# Refining a nanobody against a predicted DNA-binding protein

The target is a predicted DNA-binding protein from Desulfobacula: MDTATFIKVSRKALGLTQDQLSPLINKKRYNISFYESGKTTPPGDVVLKIIQLRFPELCLSDTHSKSEDNPKTGKKQTESPKMLVA

The starting design is a nanobody, its residues numbered in sequence along the chain: EVQLVESGGGLVQAGGSLRLSCAASGFTSDIAYMYWYRQAPGKEREWVAAITIYGNTNYADSVKGRFTISRDNSKNTVYLQMNSLKPEDTAVYYCNVLERRPGGPNADYWGQGTQVTVSS

Modelled complex:
Amino acid sequence: MDTATFIKVSRKALGLTQDQLSPLINKKRYNISFYESGKTTPPGDVVLKIIQLRFPELCLSDTHSKSEDNPKTGKKQTESPKMLVA
Amino acid sequence: EVQLVESGGGLVQAGGSLRLSCAASGFTSDIAYMYWYRQAPGKEREWVAAITIYGNTNYADSVKGRFTISRDNSKNTVYLQMNSLKPEDTAVYYCNVLERRPGGPNADYWGQGTQVTVSS
């Protein structure tokens, strides 16, 4: 699967228009249009943001490795991975 | 019935702070994405900030470092903390909420807007 197809399929799976996706990945709608048509190759951080939106369980270590430490004692808390589907 | 209730707007001097709230109720499915937009007089509406259900945030360049979006999932409420306000931040601020609709486009809802005025 090329990146153009991945972006378009992922956006539609999320139920988003290009205008609605734009703020979630901090790219203008016209950038997204060019990515989806294959006119412009998206930066790697754009692809990663879309992966995080669509498959959050694959990136859960960033969410759940952010321990919500209690600052009073210095004990670490480890949270279970979230089961989130976008 | 779906309702979005915006509050927290007002008049503030440059350098000041305001906190906007948008309380969402009446949804039958998960709220997946929450956004703030703004529209200044004579300008087109522009995106300001976005937050996902996981708490991931993004900001327009013009507000980055000054504004903070957050959400309280227990109250279905999104907030916009606006610090170091400038006269160019003067606008009507709109809450936008997307409700998850499996198998199709998300449902799209808008608040009525709240006026923010920053005097120099």

Every structure and every effect on binding described here was computed from models, and none has been tested in the laboratory.

## CDR2 and the tip of CDR3

The first mutant carried three substitutions, A50P and N56V in CDR2 and P105E in CDR3. It outperformed the starting design by a wide margin in silico and became the new parent. A50 had only grazed target P23 and L24, whereas P50 packed firmly against both. N56 had made no steady contact, but V56 settled on target Q52. At position 105, a light touch on target G15 widened to include T17. The larger nonpolar surface of P50 probably suited P23 and L24, though the three changes arrived together and cannot be ranked. The pose also moved, and Y35 lost its packing on L24.

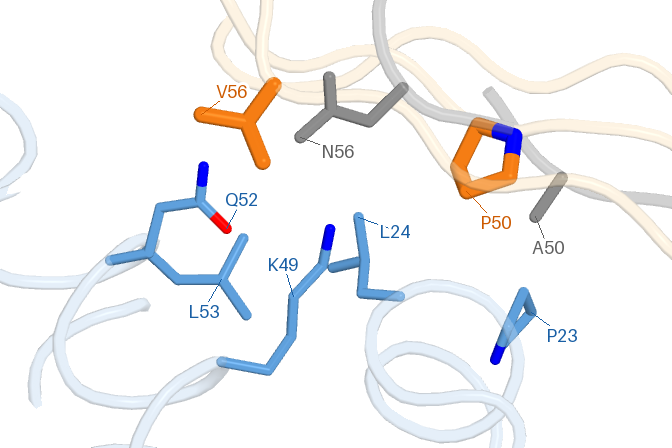
Close-up of A50P and N56V, with the old side chains in gray, the new ones in orange and target residues P23, L24, K49, Q52 and L53 in blue. Throughout, dashed lines are the polar contacts of just the one model drawn; the text follows the consensus of the predictions, so the two can differ.

The next mutant combined P50A, V56I and E105P, which returned positions 50 and 105 to their starting residues. It was predicted to bind far worse, so the parent stayed. A50 slipped back to a glancing contact with target P23 and L24, and P105 no longer reached T17. I56 still packed on Q52, as V56 had. W47, a framework residue, lost its contact with target N26, while Y35 regained L24. The smaller A50 probably filled the space beside P23 and L24 less well, but the separate effects of the three changes remain unresolved.

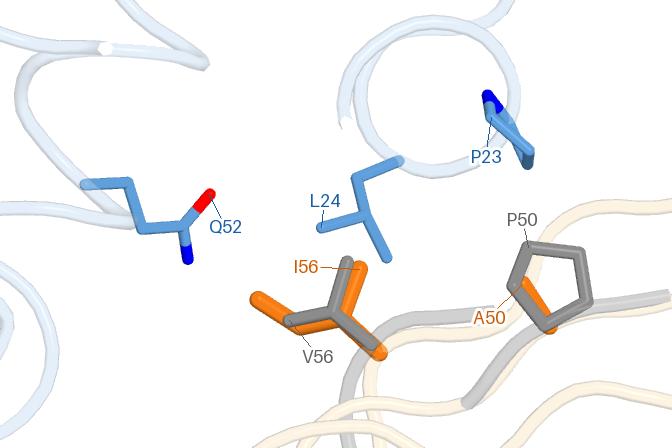
Close-up of V56I and P50A, with target residues P23, L24 and Q52.

In another mutant, Y54W in CDR2 was joined by E105D and N106D in CDR3. The modelled interaction became much weaker, and the parent was kept. W54 still packed on target P56, as Y54 had, so that contact does not account for the drop. The visible losses were in CDR3. In the parent, the N106 side chain hydrogen-bonded to the backbone of target L14 and G15, and its own backbone bonded to that of G15. D106 kept only a faint touch on G15, and D105 lost steady contact altogether. The negative charge of D106 may have suited this backbone site less well than a neutral amide.

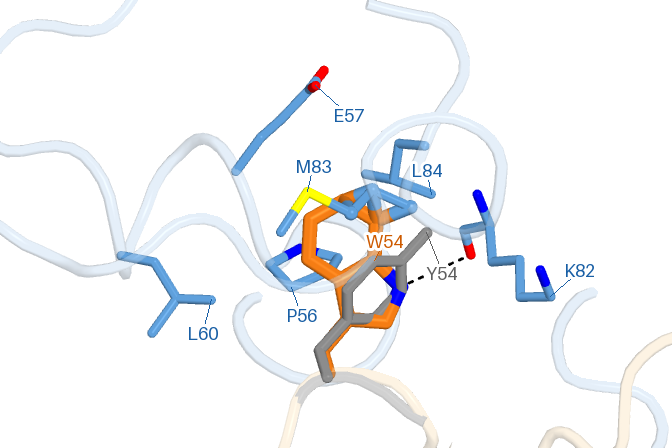
Close-up of Y54W, with target residues P56, E57, L60, K82, M83 and L84.

## CDR1 residues 33 and 35, with their CDR3 neighbors

Y33V in CDR1 was tested alongside L98T and R100G in CDR3. This mutant ranked lower than the parent and was set aside. Y33 had packed on target L16 and L24, but V33 reached only L24. L98 had rested on Q20, while T98 made just light contact with L16 and Q20. G100 brushed L14 and G15, where R100 had made no steady contact. N106 shifted as well, giving up its side-chain bond to L14, its backbone bond to G15 and its packing there, and gaining packing on T17. Valine's smaller side chain probably covered less of the leucine surface than tyrosine's ring, though the other changes may share the blame.

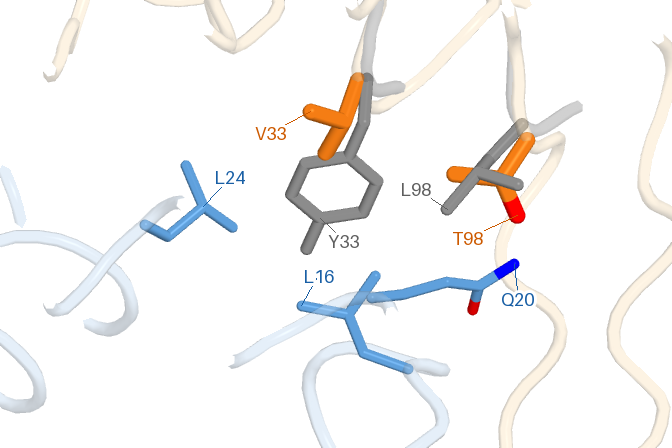
Close-up of Y33V and L98T, with target residues L16, Q20 and L24.

The following mutant paired Y35F in CDR1 with Y59G in CDR2. It underperformed the parent in silico and was not carried forward. The Y35 side chain had hydrogen-bonded to the backbone of target Q20 while packing on P23; F35 kept the packing but lost the bond. G59 gave up a light contact with N26. R100 gained a side-chain bond to the backbone of target A13, but N106 lost its backbone bond to G15. The missing hydroxyl at position 35 is a likely contributor, although Y59G prevents a clean assignment.

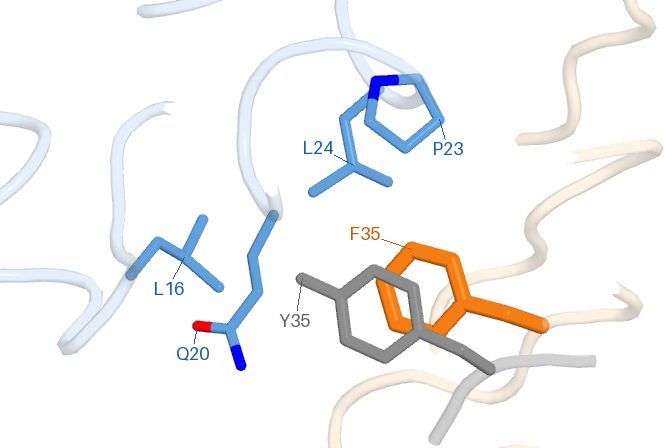
Close-up of Y35F, with target residues L16, Q20, P23 and L24.

Y35R, G104A and N106K came next, the first in CDR1 and the others in CDR3. The predicted binding was far worse, and the parent held its place. The model did not settle on a dependable arrangement, so no replacement contacts can be read. At stake were Y35's bond to Q20 and packing on P23, the light touch of G104 on G15, and N106's bonds to L14 and G15. Two added positive charges, at positions that had held neutral side chains, may have disfavored the original fit.

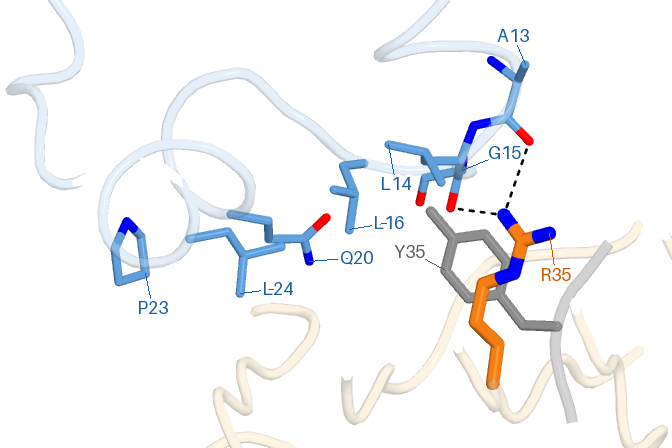
Close-up of Y35R, with target residues A13, L14, G15, L16, Q20, P23 and L24.

One mutant spanned all three loops, with Y33W in CDR1, T57P in CDR2 and L98F in CDR3. It ranked far below the parent, which remained in use. Y33 had packed on target L16 and L24, L98 had packed on Q20, and the backbone of T57 had hydrogen-bonded to K49. No reliable pose emerged to show what became of these contacts. The added bulk of W33 and F98 may have been hard to accommodate, but T57P could also have contributed.

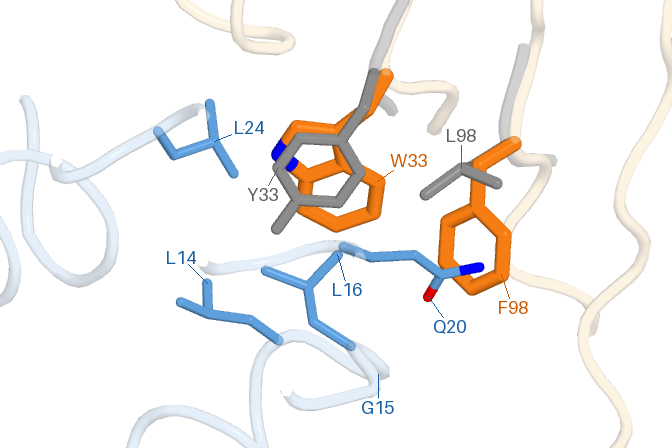
Close-up of Y33W and L98F, with target residues L14, G15, L16, Q20 and L24.

## Hydrogen-bonding positions in CDR2 and CDR3

P50L and V56H in CDR2 were combined with N106T in CDR3. The resulting mutant was predicted to bind much worse, leaving the parent unchanged. The parent had P50 against target P23 and L24, V56 against Q52, and N106 bonded to L14 and G15. The modelled complex was too uncertain to show which of these survived. Threonine is polar but lacks asparagine's amide, so T106 may not have replaced N106 well; the other two changes could matter just as much.

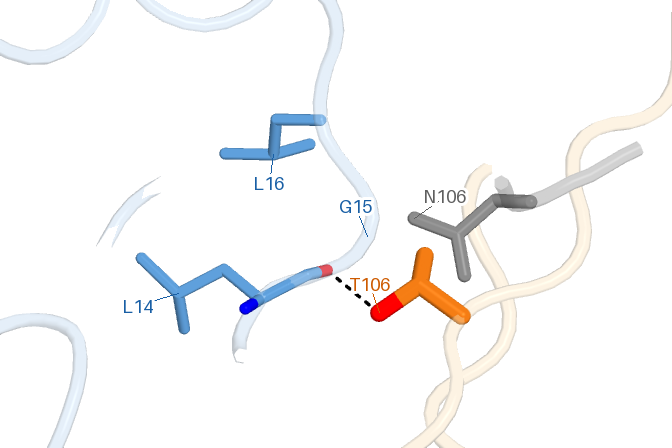
Close-up of N106T, with target residues L14, G15 and L16.

Three CDR2 substitutions, Y54E, N58T and Y59F, were then made together. The modelled interaction weakened greatly, and this mutant was dropped. E54 still packed on target P56. The N58 side chain had bonded to the backbone of both P23 and L24 and packed on L24, but T58 kept only the bond to L24. F59 lost Y59's slight contact with N26. The shorter T58 probably could not make the full set of contacts, though the negative charge introduced at position 54 may also have hurt.

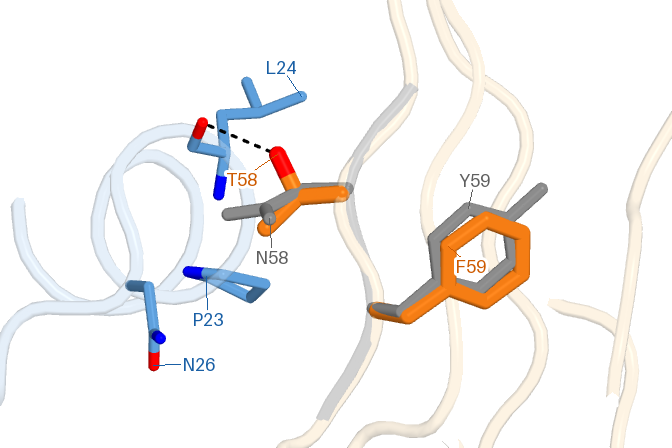
Close-up of N58T and Y59F, with target residues P23, L24 and N26.

Y33L in CDR1, N58L in CDR2 and L98Y in CDR3 formed another mutant. It fell far short of the parent in silico, and the parent was retained. Before the change, Y33 packed on target L16 and L24, N58 bonded to the backbone of P23 and L24, and L98 packed on Q20. The new pose could not be trusted enough to assign contacts. Leucine has no polar group with which to replace the side-chain bonds of N58, a plausible cost that cannot be separated from the other two changes.

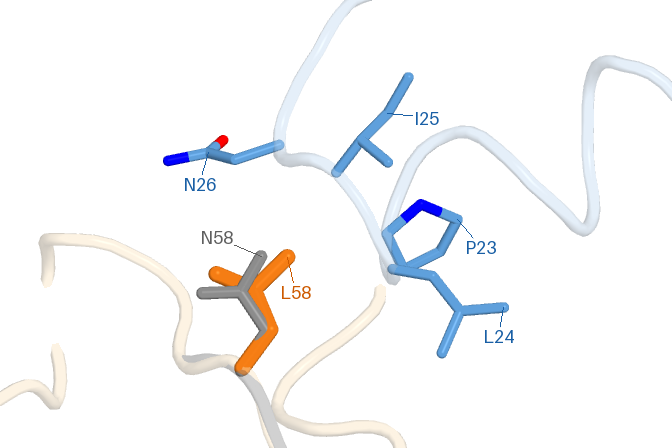
Close-up of N58L, with target residues P23, L24, I25 and N26.

## Position 33 and the CDR3 loop

Y33F in CDR1 was paired with D108S in CDR3. This mutant ranked higher than its parent and replaced it. F33 kept the packing on target L16 and L24 and added L14, while S108 touched Q20 as lightly as D108 had. Without a hydroxyl, the ring was probably better matched to three nonpolar leucines. The contacts therefore point toward Y33F, but D108S was never tried alone and may have helped.

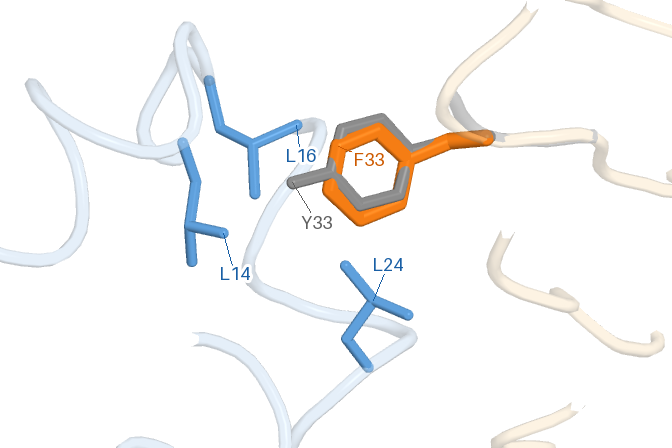
Close-up of Y33F, with target residues L14, L16 and L24.

Against this new parent, Y54I in CDR2 was tested with N106A in CDR3. The mutant was predicted to bind far worse and was rejected. I54 kept its packing on target P56 and even added L60. A106 retained the backbone bond to G15 but lost the side-chain bonds to the backbone of L14 and G15, and N58 lost its bond to L24. Alanine has no polar side chain to restore those bonds, which probably mattered, although the loss of the aromatic ring at position 54 cannot be excluded.

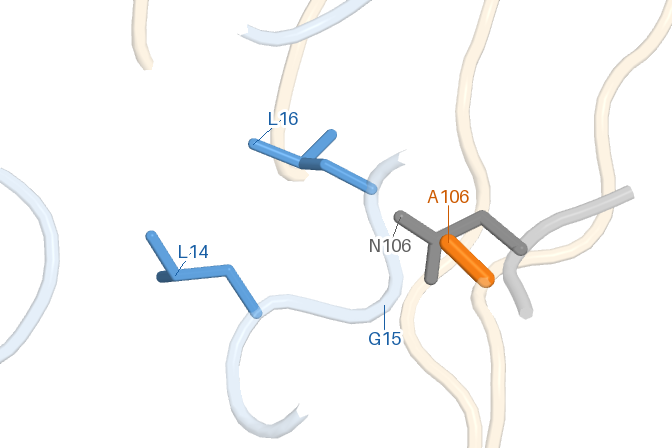
Close-up of N106A, with target residues L14, G15 and L16.

F33H in CDR1 and E105F in CDR3 made up the next mutant. It ranked far lower, so F33 and E105 stayed. H33 gained a side-chain bond to the backbone of target L14 and still packed on L16, but lost its packing on L24. F105 gave up the light contacts with G15 and T17. Elsewhere, W47 lost N26 and N58 lost its bond to L24. The more polar histidine ring was probably a poorer match for the leucines, while the contribution of E105F is unclear.

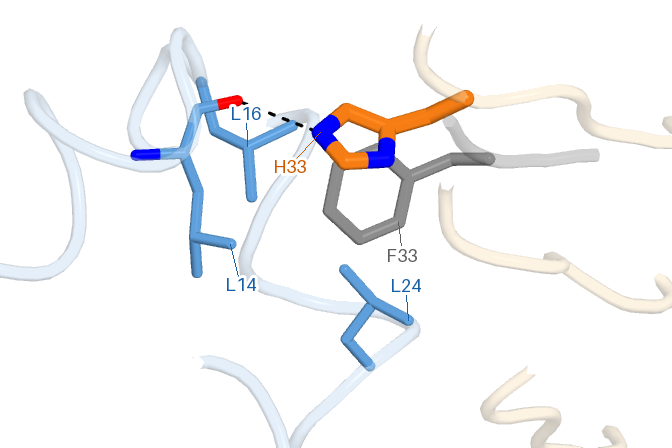
Close-up of F33H, with target residues L14, L16 and L24.

The next mutant restored tyrosine with F33Y and added G104N and N106R in CDR3. It underperformed the parent in silico and went no further. Y33 bonded to the backbone of target L14 and packed on L16 and L24. N104 touched G15 lightly, just as G104 had. R106 kept a side-chain bond to L14 and packing on G15, but lost both the side-chain and backbone bonds to G15. There were gains too: V56 packed on L53, N58 on L24, and D61 bonded to N26. The larger, charged R106 may have fitted less well, yet the contacts as a whole do not fully explain the lower rank.

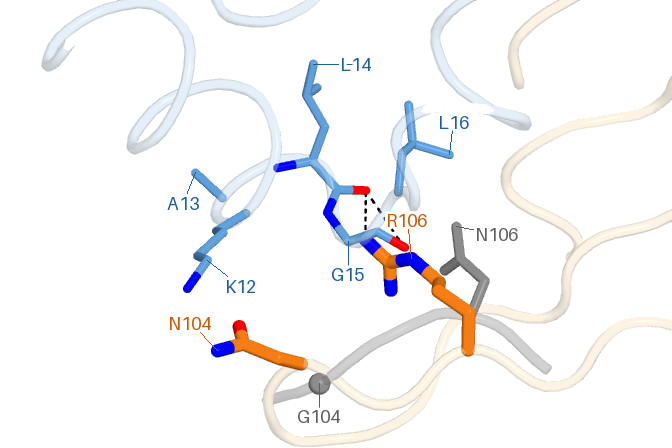
Close-up of N106R and G104N, with target residues K12, A13, L14, G15 and L16.

## Along CDR3 and across CDR2

R100Y and G104S, both in CDR3, were tried as a pair. The mutant was predicted to bind worse, and the parent stood. R100 had made no steady contact, whereas Y100 packed on target M83, as did A32 of the binder. S104 still only skimmed G15. Against these gains, N58 lost its side-chain bond to the backbone of L24. That loss may have outweighed the new nonpolar contacts, but the modelled contacts do not settle the matter.

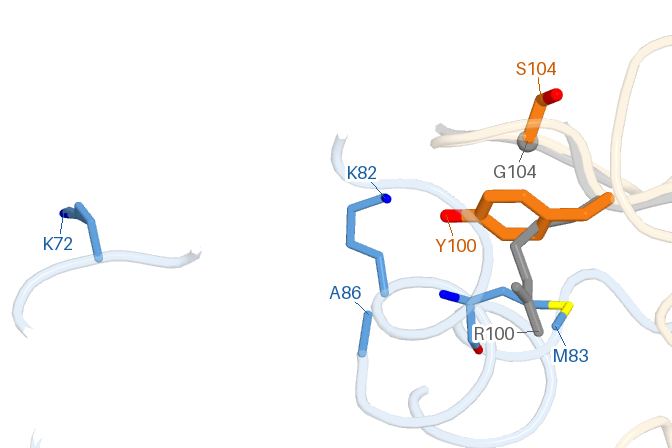
Close-up of R100Y and G104S, with target residues K72, K82, M83 and A86.

P50W in CDR2 was combined with R100E in CDR3. The modelled interaction became far weaker, and the parent was kept. P50 had packed on target P23 and L24, while R100 had no steady partner. No trustworthy pose was available for the mutant. Tryptophan is much larger than proline and may not have fitted the same space, though the charge reversal at position 100 is a second possible cause.

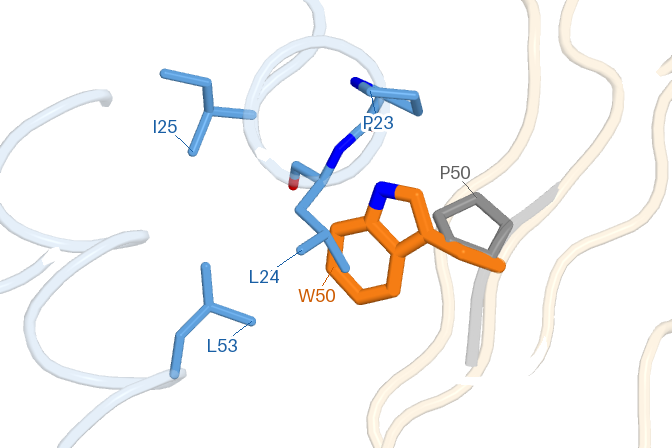
Close-up of P50W, with target residues P23, L24, I25 and L53.

I53E in CDR2 and P102R in CDR3 were also tested together. This mutant ranked level with the parent, which was not replaced. Neither original residue had made steady contact with the target, and neither new one did. Their position away from the modelled contacts probably explains why even charged side chains had so little effect.

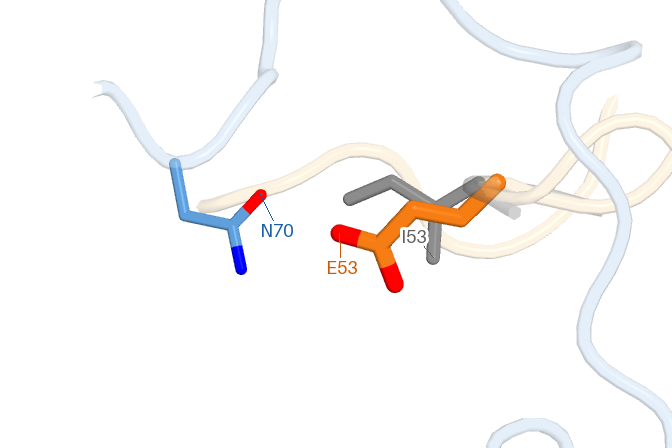
Close-up of I53E, with target residue N70.

## The assembled interface

The best design overall was the mutant that introduced Y33F and D108S on top of A50P, N56V and P105E. It was predicted to bind far better than the starting nanobody, with a confidently modelled interface. Its sequence is: EVQLVESGGGLVQAGGSLRLSCAASGFTSDIAFMYWYRQAPGKEREWVAPITIYGVTNYADSVKGRFTISRDNSKNTVYLQMNSLKPEDTAVYYCNVLERRPGGENASYWGQGTQVTVSS

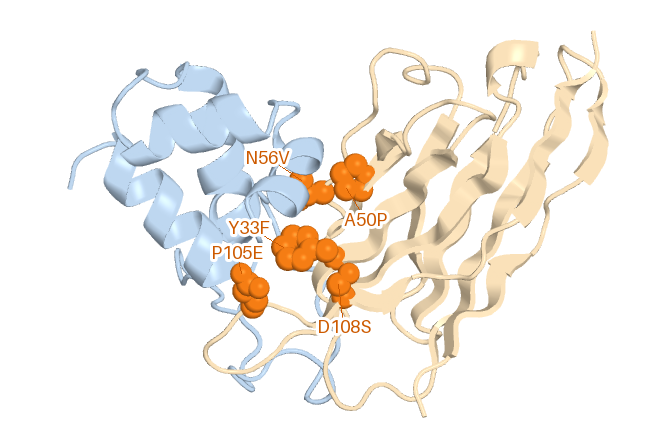
The whole final complex, with the target in pale blue, the binder in pale orange and the side chains that differ from the start as orange spheres.

## What this target wants from a binder

The predictions favor a nonpolar aromatic ring at position 33, facing target L14, L16 and L24. Phenylalanine was the best residue seen there, although it arrived with D108S. Position 35 favors tyrosine, which can pack on P23 and also bond to the backbone of Q20. In CDR2, compact, nonpolar P50 suits P23 and L24; alanine, leucine and tryptophan all appeared in much weaker mutants, always with other changes. V56 packs on Q52, but its own value was never isolated.

Two asparagines appear to anchor the interface through side-chain bonds to the target's backbone: N58 to P23 and L24, and N106 to L14 and G15. No replacement at either position appeared in a mutant that matched its parent. L98, packed on Q20, is also best kept, as is Y54 on P56, although the contact at position 54 survived several damaging combinations and does not explain them. W47 packs on P23 and N26 but was never varied.

The predictions advise against charge at positions 35 and 106, extra bulk at position 50, and loss of the polar side chains at 58 and 106. E105 is worth keeping, with the caution that it was always changed in company. Positions 53 and 102 lie outside the steady contacts and tolerated charge together, which makes them more promising places for changes that leave predicted binding intact.